# Designing a minibinder for D,D-heptose 1,7-bisphosphate phosphatase

The target is D,D-heptose 1,7-bisphosphate phosphatase from Selenomonadaceae.

Target sequence: MVVILHTENKKAVFFDRDGTLNVDIHYLHRPEDFIWIEGAKEAIKYVNDRGYLAILVTNQSGIARGYYPEEDVRKVYDWMNAELARIGAHLDALFFCPHHPEGKAPVYTKVCDCRKPATGMIDRACEQYRIDRSKSYFVGDSDGDMECAKRAGLTGLPYKSGSLLACVKDRL

Starting binder: QDLEERAHALMIELVRALKKAKNPREREEAVMTFISRAMALLSDHGEGDEAARREAAEIYPVFMEAVRKLLAQFSASSHNQ

In silico complex, binder last:
């Protein structure tokens, strides 16, 4: 059997969640409390239309603090994708860090390799999806996101205010 | 129950009240209710020792900034009556 193999490194835009895609109300874990940042859904659609994987990467220390289970992070993600689908957009993957060095739950209370600015979530996504870091971006609102992007070999796109679409569109 | 959990619960009450509000007057009422309850919470917590008072003083501006950002999203995104 003759097989023609095409191996192609993908390009991605990694998104922080809280403060970038949604208003950060601290420890958000339920869809009913989620409020989209202006232009966030449209920014994801723009990323989709340009052939980038759209990958969510988020620190979720509320899990380590005992405020909510890991399952709630997945529920919010699935709800986000249902909302995005209404405009023909989607997120391709979710990576989250449930750890914190000062947590309450012992299994989550530790120093880890995945809590941003450490790059473990990016590293796993790049391995799993064969991502070319040099063609990829990280959109986030914090210094920790920008440091994570730098360490991971991604171009950091800081978001401050206003429409996320306008910010992303001008900078890709 | 620690201060962060209690403050988070108030933020959730505000978000839900803002989503239910049908007009600017109801939004203003939701914000004023939140401010009243947040001040009571911080005052009650601040009656503890010096560490408790410091904690209350540090969390207040963080929560007020989050409220400000939250209201900006309602102003920017909706005129649905």
């Amino acid at each position: 059997m003759v097989v023609i193999l095409h191996t192609e490194n993908k390009k991605a835009v990694f998104f922080d969640r809280d403060g970038t895609l949604n208003v950060d109300i601290h420890y958000l874990h339920r869809p009913e409390d989620f409020i989209w940042i202006e232009g966030a859904k449209e920014a994801i659609k723009y990323v989709n239309d340009r052939g980038y994987l759209a990958i969510l990467v988020t620190n979720q220390s509320g899990i380590a603090r005992g405020y909510y289970p890991e399952e709630d992070v997945r529920k919010v993600y699935d709800w986000m994708n249902a909302e995005l689908a209404r405009i023909g957009a989607h997120l391709d993957a979710l990576f989250f860090c449930p750890h914190h060095p000062e947590g309450k739950a012992p299994v989550y209370t530790k120093v880890c390799d995945c809590r941003k600015p450490a790059t473990g979530m990016i590293d796993r996504a790049c391995e799993q999806y064969r991502i070319d870091r040099s063609k990829s971006y990280f959109v986030g609102d914090s210094d920790g996101d920008m440091e994570c992007a730098k360490r991971a070999g991604l171009t950091g796109l800081p978001y401050k205010s206003g429409s996320l679409l306008a910010c992303v569109k001008d900078r890709l | 129950q620690d201060l962060e959990e209690r403050a988070h619960a108030l933020m959730i009450e505000l978000v839900r009240a803002l989503k239910k509000a049908k007009n600017p007057r109801e939004r203003e009422e939701a914000v004023m209710t939140f401010i009243s309850r947040a001040m009571a919470l911080l005052s009650d917590h601040g009656e503890g020792d010096e560490a408790a008072r410091r904690e209350a003083a540090e969390i207040y501006p963080v929560f007020m900034e989050a409220v400000r950002k939250l209201l900006a999203q309602f102003s920017a995104s909706s005129h649905n009556q």

All structures and binding outcomes here are computed predictions, not measurements.

## 1. F74Q

What happens when the binder's Phe74, in helix 3, becomes glutamine?

The variant scores below its parent, the starting design, which stays. Phe74 rests against the target's Ile35; with glutamine, the binder cannot be placed confidently. A polar amide is probably a poor substitute in this hydrophobic contact.

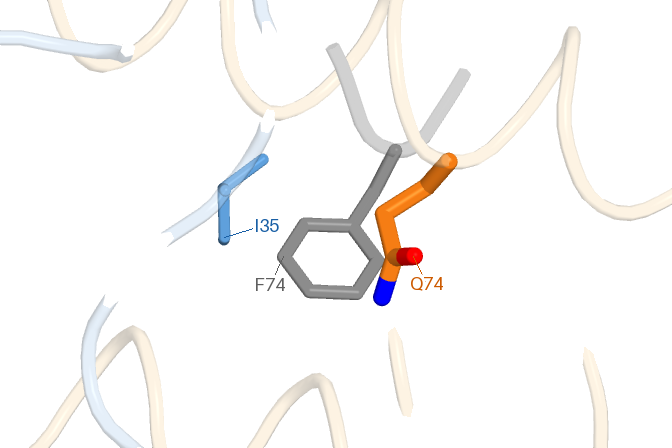
F74Q beside target Ile35, with the old side chain gray, the new one orange and the target blue. Throughout, dashed lines are the polar contacts of just the one model drawn; the description keeps to bonds found in a majority of the models.

## 2. E5M

How does methionine compare with the binder's Glu5, in helix 1?

It scores above the parent, and E5M is carried forward. Both side chains lie against the target's Tyr67, but flexible, nonpolar methionine plausibly suits the aromatic ring better than a charged residue does.

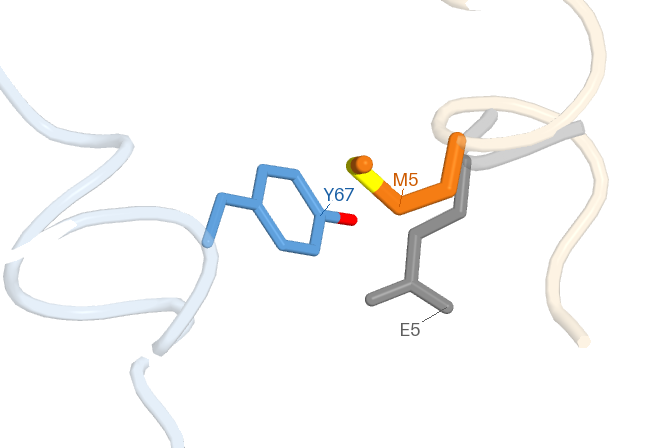
E5M beside target Tyr67.

## 3. E4D

Does shortening the binder's Glu4, in helix 1, to aspartate matter?

The variant scores about level with the parent and is not kept. Glu4 hydrogen-bonds to target Tyr27 and forms a salt bridge with target Arg65, whereas Asp4 only touches Tyr27. Those polar interactions apparently add little.

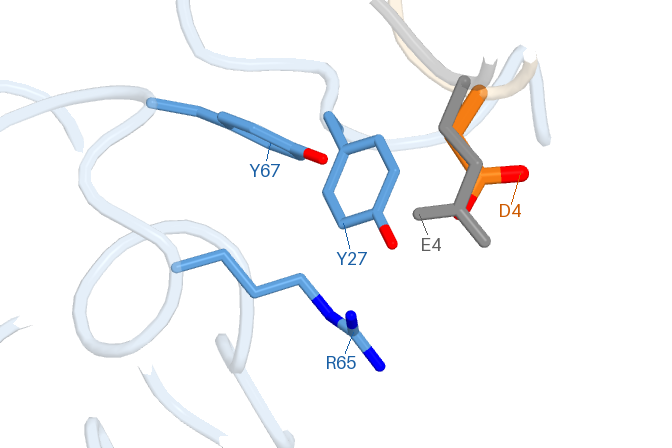
E4D with target Tyr27, Arg65 and Tyr67.

## 4. R16K

What does lysine do in place of the binder's Arg16, in helix 1?

The two score about the same, so arginine stays. Arg16 forms a salt bridge with target Asp33 but sits near the similarly charged target Arg30. Lysine makes no lasting contact, and binder Val15 also leaves Asp33. Lost attraction and relieved repulsion may cancel.

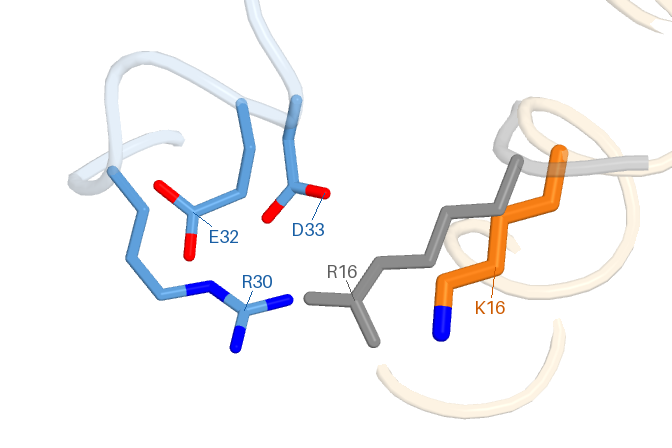
R16K with target Arg30, Glu32 and Asp33.

## 5. V15L+R16G

Suppose the binder's Val15 becomes leucine and Arg16 becomes glycine: what follows?

This pair scores on a par with the parent and is set aside. Leu15 keeps valine's contacts with target Asp33 and Ile35 but misses Ile25, while Gly16 gives up both charge interactions. Arg16 again looks dispensable, though the mutations could offset each other.

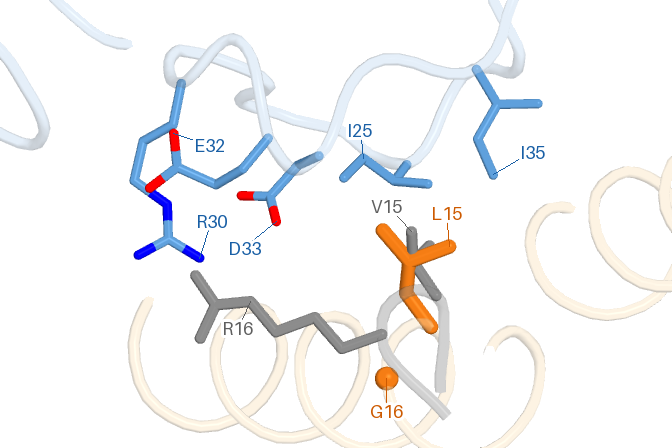
V15L+R16G with target Ile25, Arg30, Asp33 and Ile35.

## 6. I12V+V62K

How does the binder fare with valine for Ile12 in helix 1 and lysine for Val62 in helix 3?

It scores far above the parent, and both mutations are carried forward. Position 12 still meets target Asp33, and position 62 still meets target His26. Elsewhere, binder Asp2 gains contact with target Tyr67, and binder Lys69 hydrogen-bonds to the backbone of target Lys160. The binder may sit better overall, but neither mutation can be credited alone.

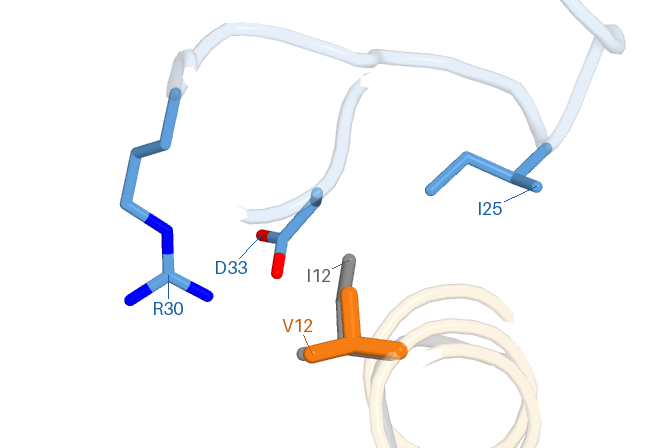
I12V with target Ile25, Arg30 and Asp33.

## 7. K62Y

What if the binder's new Lys62 becomes tyrosine?

Tyrosine scores below the parent, so lysine stays. Both touch target His26, but binder Lys69 loses its hydrogen bond to target Lys160. The bulky ring may shift helix 3 enough to break it.

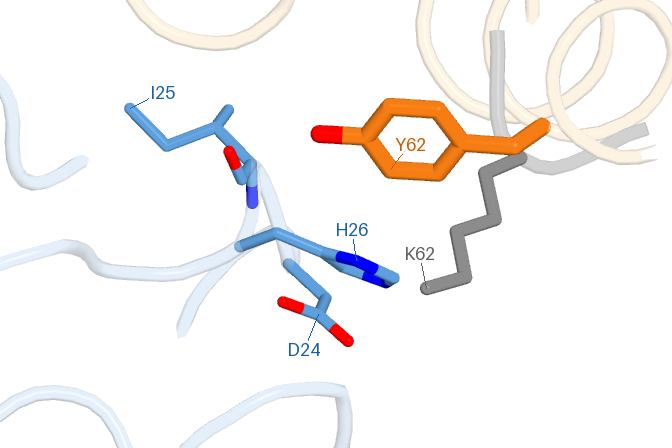
K62Y with target Asp24, Ile25 and His26.

## 8. D2W+E4M

What comes of replacing the binder's Asp2, in the opening loop, with tryptophan and Glu4 with methionine?

The variant scores far below the parent and is dropped. Asp2 hydrogen-bonds to target Tyr67, whereas Trp2 finds no stable partner. Met4 keeps contact with target Tyr27 and adds His26.

Binder Gln1 and His8 gain hydrogen bonds, but binder Val15, Lys62 and Lys69 lose target Ile25, His26 and Lys160, respectively. Changes at the tip seem to unsettle both contacting helices.

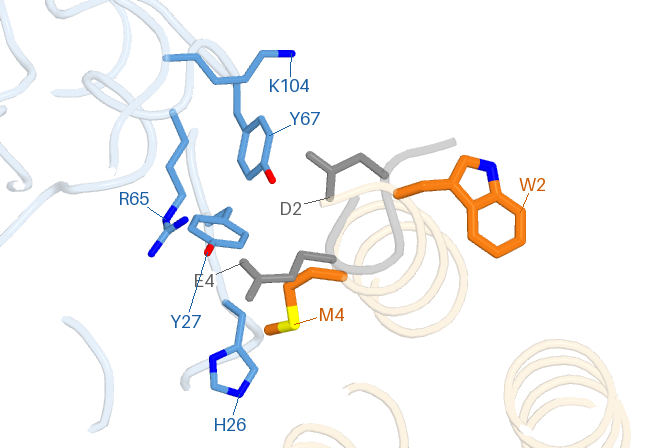
D2W+E4M with target His26, Tyr27, Arg65, Tyr67 and Lys104.

## 9. V12P

How does proline compare with the binder's Val12?

It scores far below the parent, which keeps valine. Pro12 still touches target Asp33, but binder His8 trades its hydrogen bond to the target's His26 backbone for simple packing. Binder Val15 and Lys62 lose target Ile25 and His26, respectively. Lacking a backbone NH, proline probably distorts the middle of helix 1.

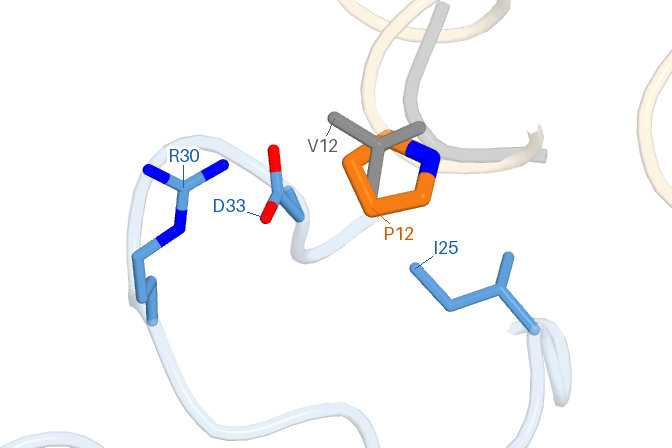
V12P with target Ile25, Arg30 and Asp33.

## 10. E4K+H8L

What is the effect of lysine for Glu4 and leucine for His8 in the binder's first helix?

Together they score far below the parent, and neither is kept. In the parent, both positions touch target Tyr27, and His8 also contacts target Ile25 and hydrogen-bonds to the His26 backbone. The variant has no reliably modelled placement. Leucine's side chain cannot make that bond, and lysine might repel target Arg65; either or both could be responsible.

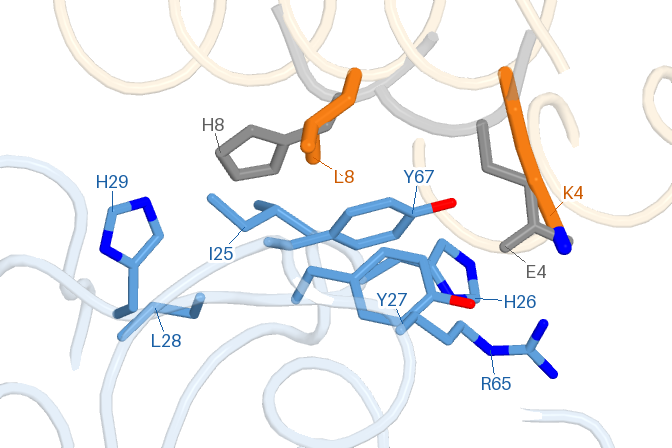
E4K+H8L with target residues including Ile25, His26, Tyr27 and Arg65.

## 11. K69R+F74M

Where does the binder land with arginine for Lys69 and methionine for Phe74, both in helix 3?

It scores far below the parent and is discarded. Lys69's hydrogen bond to the target's Lys160 backbone gives way to glancing arginine contacts with target Gly19, Asp141, Tyr159 and Lys160. Met74 still meets target Ile35, but binder Gln73 no longer does. Binder Glu4 regains its salt bridge with target Arg65, without rescuing the variant. Shape seems to matter here beyond charge and hydrophobicity, though the mutations' effects cannot be separated.

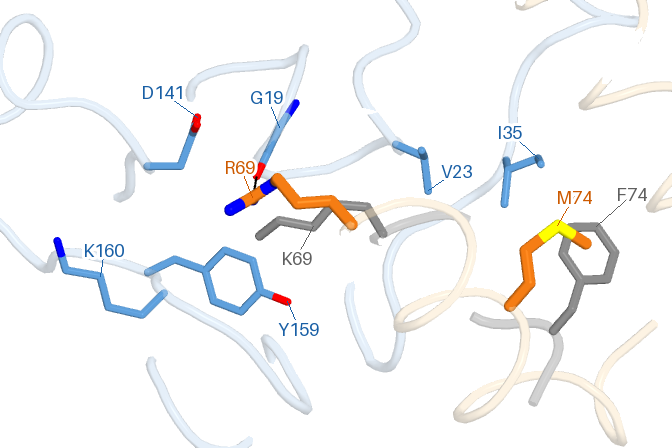
K69R+F74M with target residues including Ile35, Asp141, Tyr159 and Lys160.

## 12. Q73E

Does it matter if the binder's Gln73, in helix 3, becomes glutamate?

Variant and parent score about alike, and glutamine stays. Both residues touch target Ile37 and hydrogen-bond to the target's Glu38 backbone. Glutamate exchanges packing against target Ile35 for Val23 and Glu38. Their similar shape may count for more than charge.

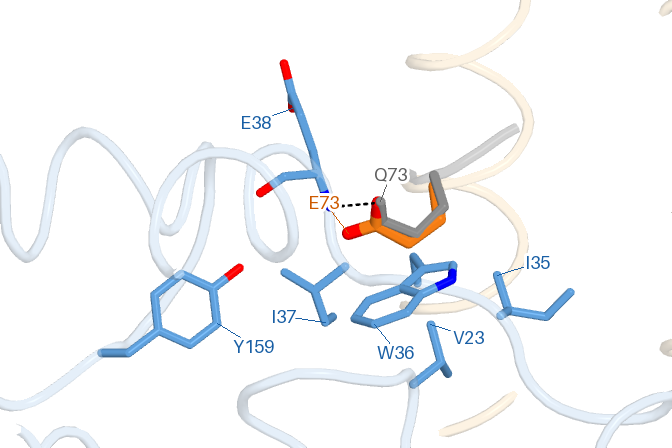
Q73E with target residues including Val23, Ile35, Ile37 and Glu38.

## 13. Q73P

And what about proline at the same binder position?

Proline scores below the parent and is not adopted. It loses glutamine's packing and hydrogen bond, and may bend helix 3. Binder Met5 and His8 gain contacts, but binder Asp2, Val15 and Lys62 lose packing against target Tyr67, Ile25 and His26, respectively, suggesting a wider shift.

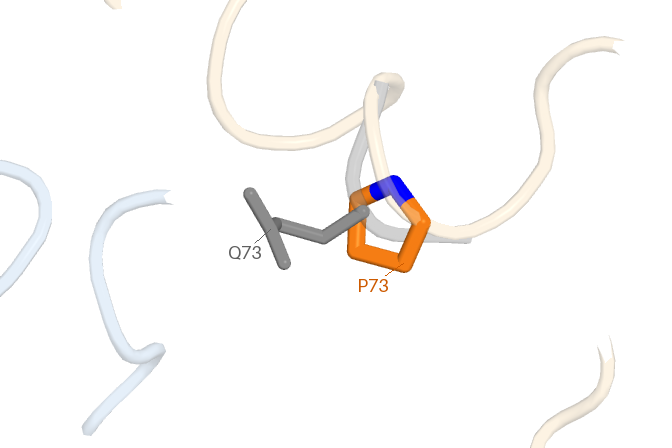
Q73P, with the parent binder overlaid on the new pose and no target residue near enough to draw.

## 14. F63M

What happens when methionine replaces the binder's Phe63, in helix 3?

The variant scores above the parent and takes its place. Neither residue has a lasting target contact, so the contacts do not explain the gain. Altered packing within the binder is one possibility.

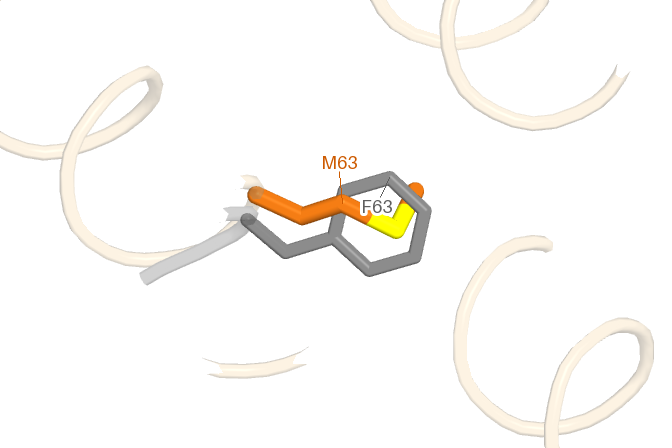
F63M, with no target residue near enough to draw.

## 15. A7V

How does valine fare in place of the binder's Ala7, in helix 1?

It scores below the parent, so alanine stays. Neither engages the target steadily, yet binder Val15 and Leu70 both lose target Ile25. Valine is bulkier and less suited to helices, which may disturb the binding face indirectly.

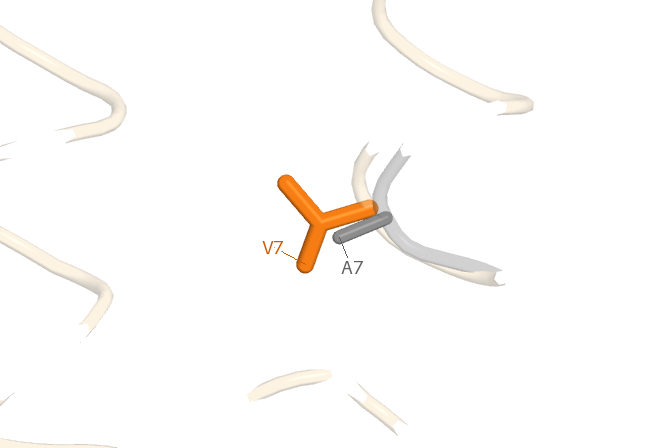
A7V, with no target residue close enough to show.

## 16. E4P+G46A+A72H

What results from giving the binder proline for Glu4, alanine for Gly46 in helix 2, and histidine for Ala72 in helix 3?

The combination scores above the parent, and all three mutations are kept. Pro4 rests against target Tyr67, replacing glutamate's packing and hydrogen bond with target Tyr27. Proline is probably tolerated because a helix's first turn does not need its backbone NH. His72 hydrogen-bonds to target Glu38, where alanine has no lasting contact. Position 46 stays out of the interface, though alanine may steady its helix. The individual contributions are unresolved.

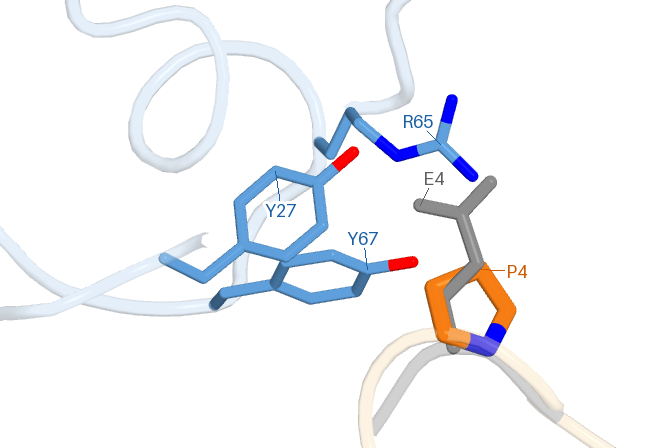
E4P with target Tyr27, Arg65 and Tyr67.

## What the target wants

The best design is variant 16, which carries E4P+E5M+I12V+G46A+V62K+F63M+A72H. It scores far above the start and has a confidently predicted interface.

Final binder: QDLPMRAHALMVELVRALKKAKNPREREEAVMTFISRAMALLSDHAEGDEAARREAAEIYPKMMEAVRKLLHQFSASSHNQ

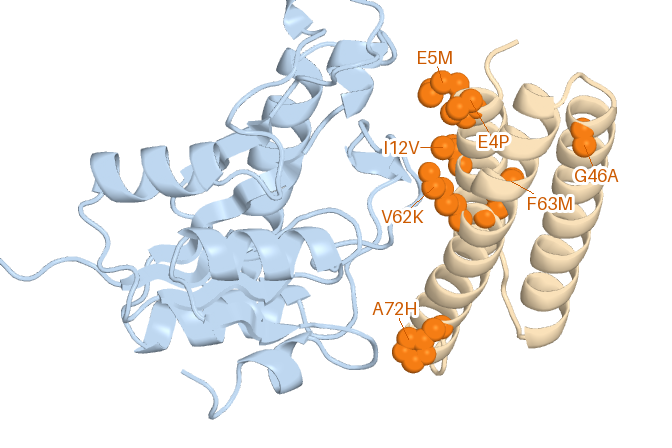
The final complex, with the target pale blue, the binder pale orange and side chains that differ from the start as orange spheres.

The predictions favor two binder helices covering the target's hydrophobic loop residues. On helix 1, Met5 meets target Tyr27 and Tyr67 and is preferred to glutamate, while Asp2 and Pro4 also engage Tyr67. The binder's nonpolar Met11, Val15, Leu70 and Phe74 together cover target Val23, Ile25 and Ile35.

They also favor side chains that hydrogen-bond to the target's backbone: binder His8 to Ile25 and His26, Lys69 to Lys160, and glutamine or glutamate at 73 to Glu38. Binder Val12 and Lys62 are favored as a pair, Met63 alone, and Pro4, Ala46 and His72 as a group. Salt bridges from binder positions 4 and 16 appear optional.

In the binder, the predictions argue against proline at 12 or 73, valine at 7, tyrosine at 62 and glutamine at 74, and against the pairs D2W+E4M, E4K+H8L and K69R+F74M.